# Shaping a helical minibinder to a cyanobacterial metal-binding protein

A tryptophan sits in a loop of the target, flanked by a leucine and a methionine. Neighbouring strands and further loops complete the site. The target is a metal-binding protein from Cyanophyceae, or possibly one domain of it, and the binder is a helical protein of 84 residues.

Target sequence: MSKPVLFVCQSCNLSSQKDLEPPLGISLVNRLNEINSDKFVVQAIECLWMCERGCVVALCANNLPTYLFTDLPLHEIPEALVKFAELYLNSKGKFIPHSKLPQVLQSAHVARIPAIQAG

Starting binder: SDEEEIEAFLRILRNILAELEKLLKEKGKDPDFRFVLEIAIRTSRKMIEFIEKNRKNPKKAKKIMKKHEGTLQLLQIIVSNISN

Structure prediction before any mutation:
């Protein structure tokens, strides 16, 4: 039932371009909604006091690992996130090696939490 | 009432924060866990501080709570995914 959720900080800009209006995170949400294939949910969130690491994105699903990306460059990122989400869905819970990430995501900081279920 | 809703929300956040701090002690040697947990702890503390700062204005506090419902959901998922 539950699709993976891509949580996107809508209040973030890049640390180098902090004053853009609207914030680049809003543009990211809009682009993801335009290209989303209904395989995952895009959920905008407010990113409290973490804008210096913008942009921030998390991908989560039941019984699958959680990926947190920070320091995302925004150019080409919506397409890369959709490609990553497809890899994520096809991984069947396996760790996705850094070298298999879309190249633009390889420049971001990524942290992975394995899915730990009872059993 | 508004005050009961605010207190319930703060209780949820304080419980999340306590569990995150416990998890950091247990799993913080792993750099990925430490990175995620430290962000989650900072976010939880800032949310508590912001809501507490506005406690005497319940309508504003509830607006803050609604604005950050998605962030709370993410925090709950983080705790759930790394708890034993």
């Amino acid at each position: 039932m539950s699709k993976p959720v891509l949580f996107v900080c809508q209040s973030c800009n890049l640390s180098s371009q902090k004053d853009l209006e609207p914030p680049l995170g809003i543009s990211l949400v809009n682009r993801l909604n335009e290209i989303n294939s209904d395989k995952f949910v895009v959920q905008a969130i407010e990113c409290l006091w973490m804008c210096e690491r913008g942009c921030v994105v998390a991908l989560c699903a039941n019984n699958l690992p959680t990926y947190l990306f920070t320091d995302l460059p925004l150019h080409e990122i919506p397409e890369a996130l959709v490609k990553f989400a497809e890899l994520y869905l096809n991984s069947k819970g396996k760790f996705i090696p850094h070298s298999k990430l879309p190249q633009v995501l390889q420049s971001a900081h990524v942290a992975r939490i394995p899915a730990i279920q009872a059993g | 009432s508004d005050e009961e809703e605010i207190e319930a929300f703060l209780r949820i956040l304080r419980n999340i924060l306590a569990e995150l701090e416990k998890l950091l002690k247990e799993k913080g040697k792993d750099p990925d866990f430490r990175f995620v947990l430290e962000i989650a702890i900072r976010t939880s503390r800032k949310m508590i501080e912001f809501i507490e700062k506005n406690r005497k204005n319940p309508k504003k506090a509830k607006k803050i709570m609604k604005k950050h419902e998605g962030t709370l959901q993410l925090l709950q998922i983080i705790v759930s995914n790394i708890s034993n």

All structures and binding outcomes described here are computed, not measured. Each mutant is compared with the parent, meaning the best design so far, and its mutations are carried forward only if it becomes the new parent.

## The rim and the strand face

Mutant F50Y/S83G; predicted target binding is preserved. Binder Phe50, in helix 2, has no lasting contact, and tyrosine only grazes target Trp49. In the binder's tail, glycine gives up the faint contact of Ser83 with target Ile116. Little changes at the interface, and the parent stays.

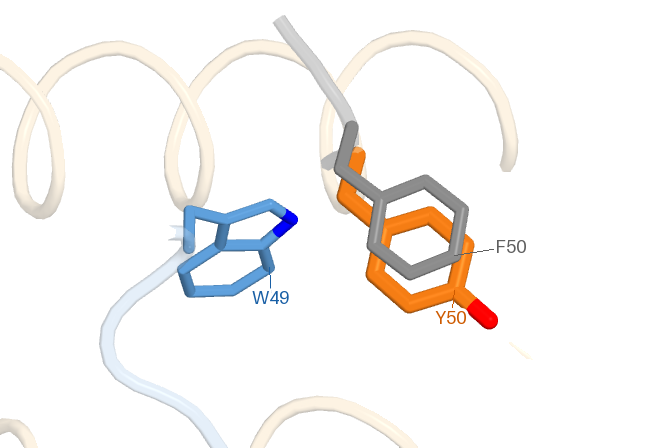
F50Y beside target Trp49, with the old side chain in gray, the new one in orange and target residues in blue. In every panel, a dashed line is a polar contact in that particular model; a bond that most other predictions lack is treated as absent in the text.

The Q73R variant is predicted to bind more strongly. Gln73, in binder helix 3, only brushes target Phe7, whereas arginine rests against it, and its long, flat-tipped side chain plausibly suits an aromatic ring. Binder Asn81 also trades a hydrogen bond to target Thr66 for one to the Asn63 backbone, while binder Arg42 loses its salt bridge to target Glu52. This mutant becomes the parent.

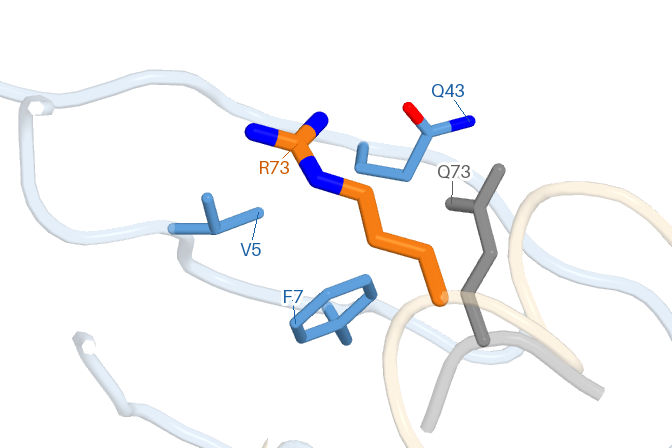
Q73R with target Val5, Phe7 and Gln43.

With R42Q/L74S installed, the binder is expected to prove far inferior, and no reliable complex is modelled. In the parent, helix 2 residue Arg42 lies against target Trp49 and hydrogen-bonds to its backbone, while helix 3 residue Leu74 covers target Phe7 and Ala58. A small, polar serine probably leaves that nonpolar patch uncovered, though either mutation could be responsible.

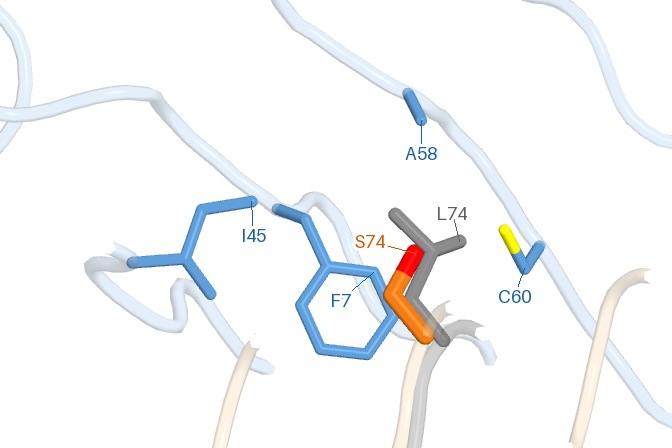
L74S with target Phe7, Ile45, Ala58 and Cys60.

Mutant F35L; predicted target binding is diminished. The ring of Phe35, in binder helix 2, spans target Arg53, Leu68, Thr70, His109 and Ala111. Leucine keeps only Leu68. Both side chains are hydrophobic, so the breadth of the ring appears to matter.

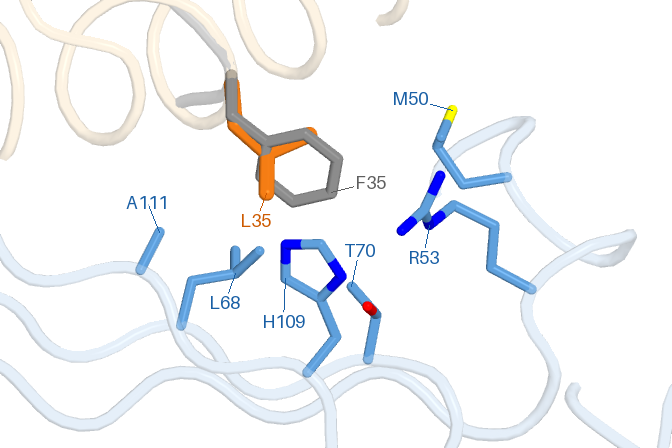
F35L with target Met50, Arg53, Leu68, Thr70, His109 and Ala111.

The L74K variant is predicted to bind far less strongly and yields no trustworthy pose. Lysine would bring a charge to the spot where binder Leu74 meets target Phe7 and Ala58. Shielding a charge from water is costly, which suggests that this position needs a nonpolar side chain.

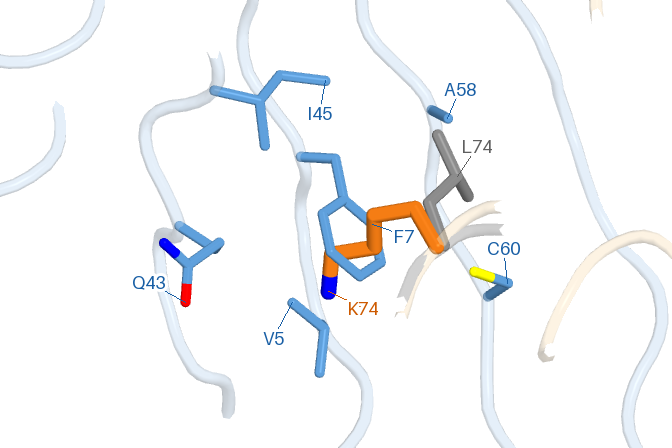
L74K, laid onto the parent's pose, with target Val5, Phe7, Gln43, Ile45, Ala58 and Cys60.

## Helix 2 and the flanks of the site

With I39L installed, the binder is expected to prove inferior. Ile39, in binder helix 2, touches target Met50. Leucine keeps that contact and adds target Leu68, but binder Phe35, a turn away, loses target Ala111. The shifted branch may disturb the neighbouring ring, so an added contact need not be a net gain.

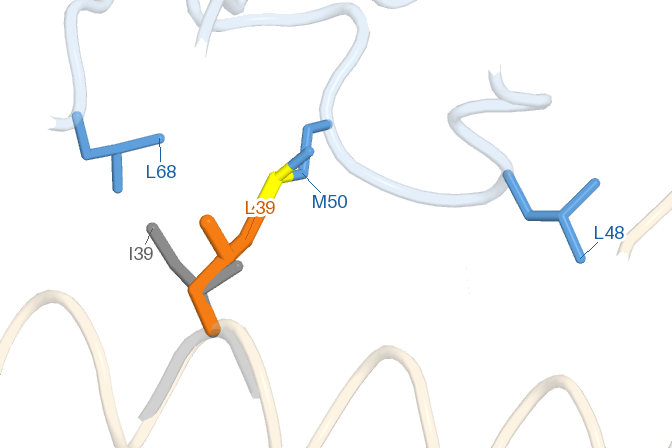
I39L with target Leu48, Met50 and Leu68.

Mutant D32L/K46I; predicted target binding is greatly diminished, with no dependable pose. Both positions lie in binder helix 2. Asp32 sits against target Ala111 and Arg112 and hydrogen-bonds to the Arg112 backbone, which a leucine side chain cannot do. Lys46 lies along target Trp49, perhaps beyond the reach of isoleucine. The two effects cannot be separated.

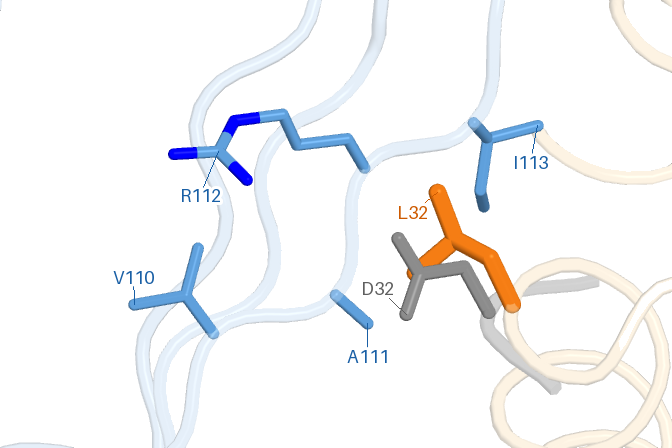
D32L with target Val110, Ala111, Arg112 and Ile113.

The F33L/G70L variant is predicted to bind less strongly. In binder helix 2, Phe33 covers target Ile113 and Pro114, and leucine retains only Ile113. In helix 3, Gly70 skims target Phe7, Gln43 and Ile45, and leucine there presses on Gln43. Binder Arg73 loses Phe7, and binder Phe35 loses Ala111. The smaller residue at 33, crowding at 70, or both may be responsible.

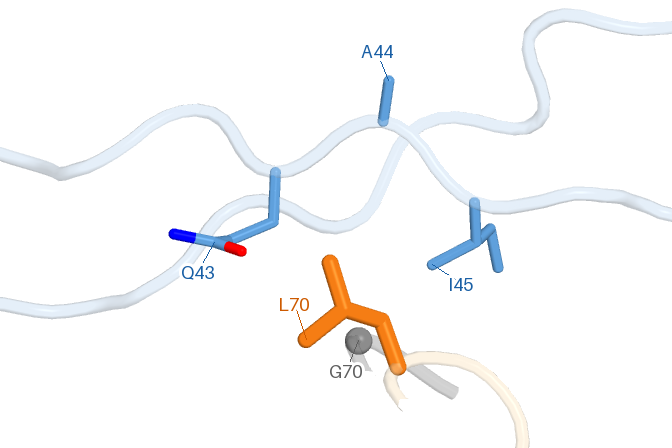
G70L with target Gln43, Ala44 and Ile45.

## The tryptophan loop and the adjoining strands

With A8E/H68F installed, the binder is expected to prove superior. Position 8, in binder helix 1, makes no persistent target contact with either residue. In helix 3, His68 lies against target Glu46, whereas phenylalanine meets Trp49, and binder Leu74 gains target Leu48. Aromatic packing is a plausible explanation, although Glu8 could contribute indirectly. Both mutations enter the parent.

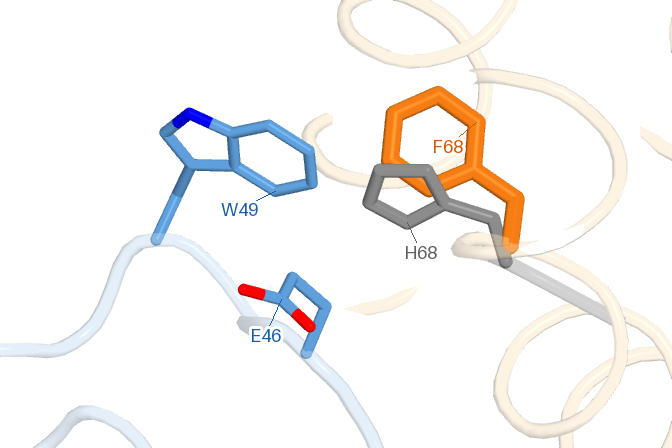
H68F with target Glu46 and Trp49.

Mutant I77M/N84E; predicted target binding is essentially preserved. Ile77, in binder helix 3, touches target Phe7 and Cys60, and methionine keeps both while adding Ala61. At the binder's terminus, Asn84 grazes target Ile116 and Ala118, and glutamate settles against Ile116. New hydrogen bonds appear elsewhere, but the added contacts bring no clear benefit and the parent stays.

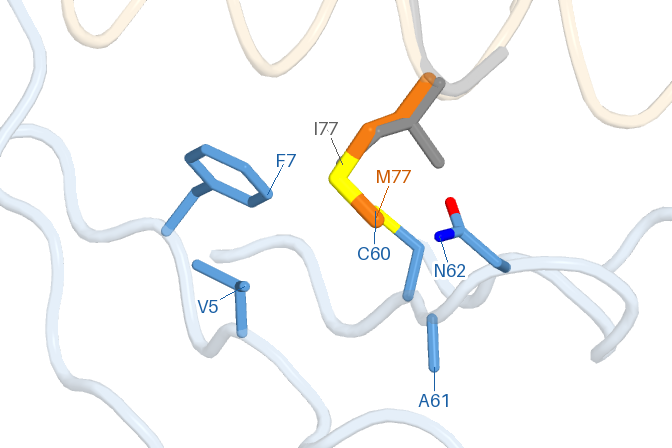
I77M with target Val5, Phe7, Cys60, Ala61 and Asn62.

The F35Q/T71I variant is predicted to bind far less strongly. Glutamine at binder position 35 hydrogen-bonds to target His109 and keeps Ala111, but gives up Leu68 and Thr70. In helix 3, isoleucine turns the light touch of Thr71 into firmer contact with target Ile45, Glu46 and Leu48. Binder Asp32 and Thr43 lose their hydrogen bonds to the target backbone. Removing the ring is a likely cause, though Ile71 may share in it.

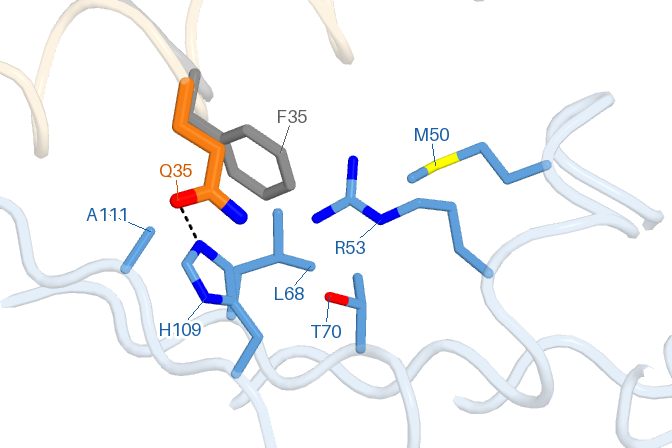
F35Q with target Met50, Arg53, Leu68, Thr70, His109 and Ala111.

With K27E/F35A installed, the binder is expected to prove far inferior, and its placement becomes uncertain. Lys27, in binder helix 1, touches target Ile116, and glutamate both shortens it and reverses its charge. Alanine removes the ring that covers target Leu68, Thr70, His109 and Ala111. The outcome agrees with F35L, but K27E is not tested alone.

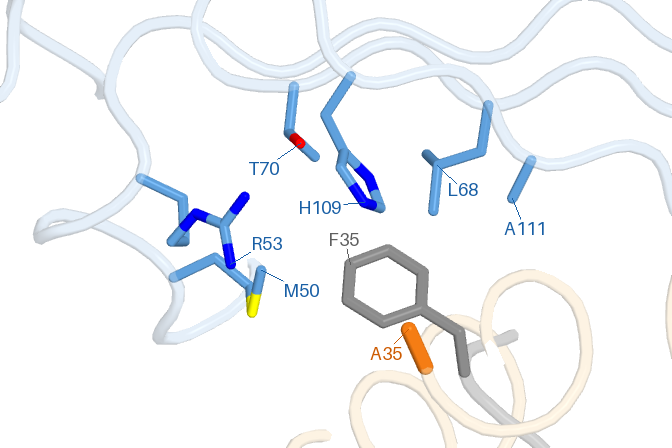
F35A with target Met50, Arg53, Leu68, Thr70, His109 and Ala111.

Mutant F33L/L74M; predicted target binding is greatly diminished. Leucine at binder position 33 again loses target Pro114. Methionine at 74 keeps target Phe7 and Leu48 but exchanges Ala58 for Ile45, and binder Phe35 loses Ala111. Position 74 may need leucine's shape as well as its hydrophobicity, although F33L clouds that inference.

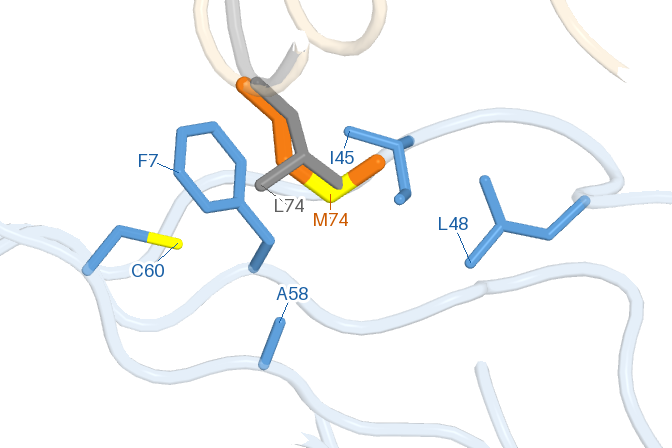
L74M with target Phe7, Ile45, Leu48, Ala58 and Cys60.

The I39M/T71N variant is predicted to bind more strongly. Methionine at binder position 39 keeps target Met50 and adds Leu48 and Leu68. Unlike leucine it is unbranched, which may let it fit beside binder Phe35, whose ring gains Met50. Where binder Thr71 makes only glancing contact, asparagine rests on target Ile45 and Glu46 and hydrogen-bonds to the Glu46 backbone. Either mutation may supply the gain, and both enter the parent.

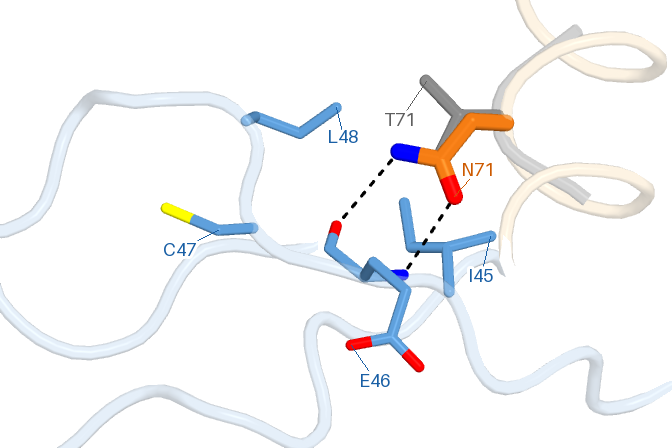
T71N with target Ile45, Glu46, Cys47 and Leu48.

## Helix 3 and the target backbone

With N81G installed, the binder is expected to prove far inferior. Binder Asn81 hydrogen-bonds to the backbone of target Ala61, Asn63 and Leu64, touches Asn62 and Ala115, and forms a main-chain hydrogen bond with Ile116. Glycine merely brushes target Ile113, Pro114 and Ile116. An amide can both donate and accept hydrogen bonds, and it probably anchors this end of the helix.

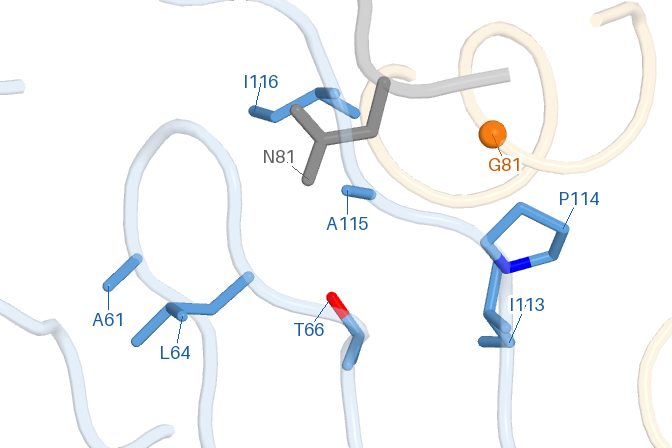
N81G with target Ala61, Leu64, Thr66, Ile113, Pro114, Ala115 and Ile116.

Mutant F35L/N81L; predicted target binding is greatly diminished. Leucine at binder position 35 retains only target Leu68 and Ala111. Leucine at 81 touches target Thr66 but makes none of the asparagine's hydrogen bonds, despite its similar size. F35L alone is unfavorable in an earlier parent, and the lost bonds probably add to that cost.

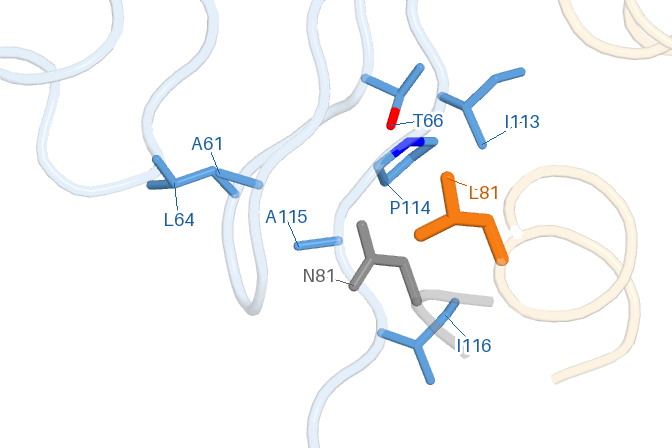
N81L with target Ala61, Leu64, Thr66, Ile113, Pro114, Ala115 and Ile116.

The N71W/R73A variant is predicted to bind far less strongly. Tryptophan at binder position 71 keeps target Ile45 and the bond to the Glu46 backbone, and reaches Leu48 and Trp49. Alanine at 73 still touches target Phe7. However, binder Met39 loses Leu48, and binder Arg42 loses its bond to the Trp49 backbone. The bulky ring may disrupt the fit around this loop, and losing Arg73 may also count.

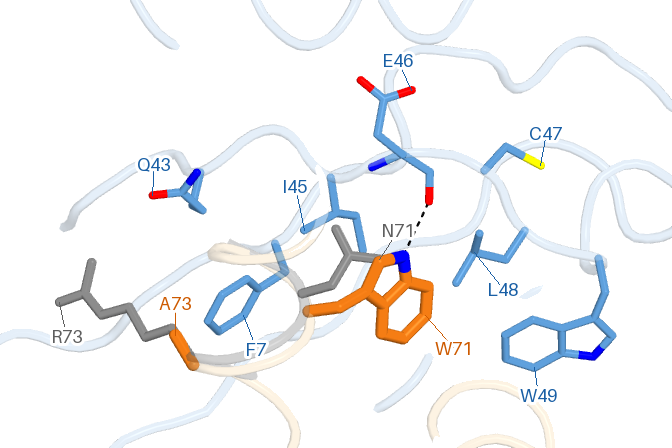
N71W/R73A with target Phe7, Gln43, Ile45, Glu46, Cys47, Leu48 and Trp49.

With N71Y installed, the binder is expected to prove far inferior, and no credible pose emerges. This mutation isolates binder position 71, where asparagine fits against target Ile45 and the Glu46 backbone. Tyrosine can also form hydrogen bonds, so its bulk is the likelier difficulty, in keeping with the tryptophan mutant.

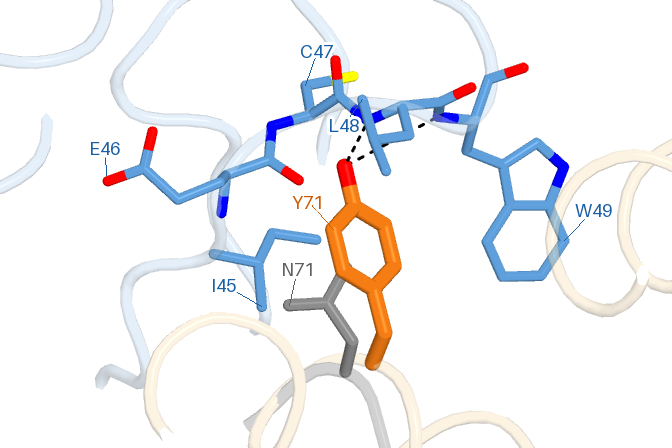
N71Y with target Ile45, Glu46, Cys47, Leu48 and Trp49.

Mutant F33Y/N81K; predicted target binding is diminished. Tyrosine at binder position 33 keeps target Ile113 and Pro114 and adds a hydrogen bond to Gln117. Lysine at 81 bonds to the backbone of target Ala61 and Leu64, but loses Asn62, Asn63, Ala115 and Ile116. It seems only a partial substitute for asparagine, although the effect of Tyr33 is not isolated.

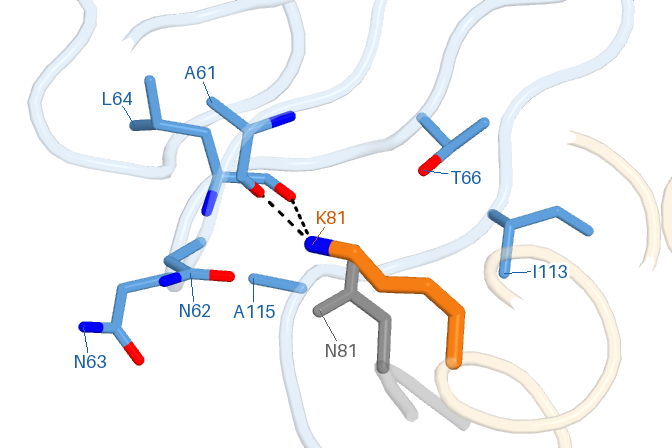
N81K with target Ala61, Asn62, Asn63, Leu64, Thr66, Ile113 and Ala115.

## What the target wants from a binder

The best design carries A8E/I39M/H68F/T71N/Q73R. It is predicted to bind far better than the starting design, and its interface is modelled with confidence.

Final binder: SDEEEIEEFLRILRNILAELEKLLKEKGKDPDFRFVLEMAIRTSRKMIEFIEKNRKNPKKAKKIMKKFEGNLRLLQIIVSNISN

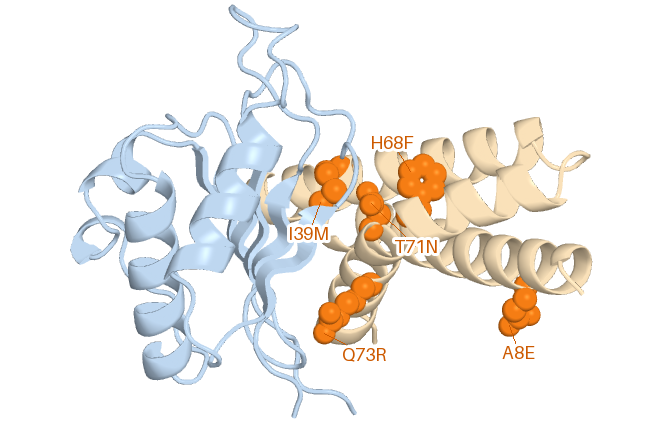
The final complex, with the target in pale blue, the binder in pale orange and side chains that differ from the start as orange spheres.

The predictions favor an interface carried by binder helices 2 and 3, with the clearest needs at positions 35, 71, 74 and 81. Position 35 calls for a broad aromatic ring over target Leu68, Thr70, His109 and Ala111. Position 74 calls for leucine against target Phe7 and Ala58, with arginine at 73 also meeting Phe7. Compact asparagines at 71 and 81 suit the target backbone at Glu46 and along Ala61 to Leu64.

Paired mutations give more tentative support to a flexible methionine at binder position 39, phenylalanine at 68 beside target Trp49, and a ring at 33 over target Ile113 and Pro114. Binder Asp32, Arg42 and Lys46 are best retained, while positions 50, 77, 83 and 84 appear to tolerate the changes tried.

The predictions argue against shrinking the ring at binder position 35, placing leucine at 39, putting a large aromatic at 71, making 74 polar or charged, and removing the amide at 81. They favor nonpolar side chains of the matching shape on the target's nonpolar patches, and short polar ones where its backbone is exposed.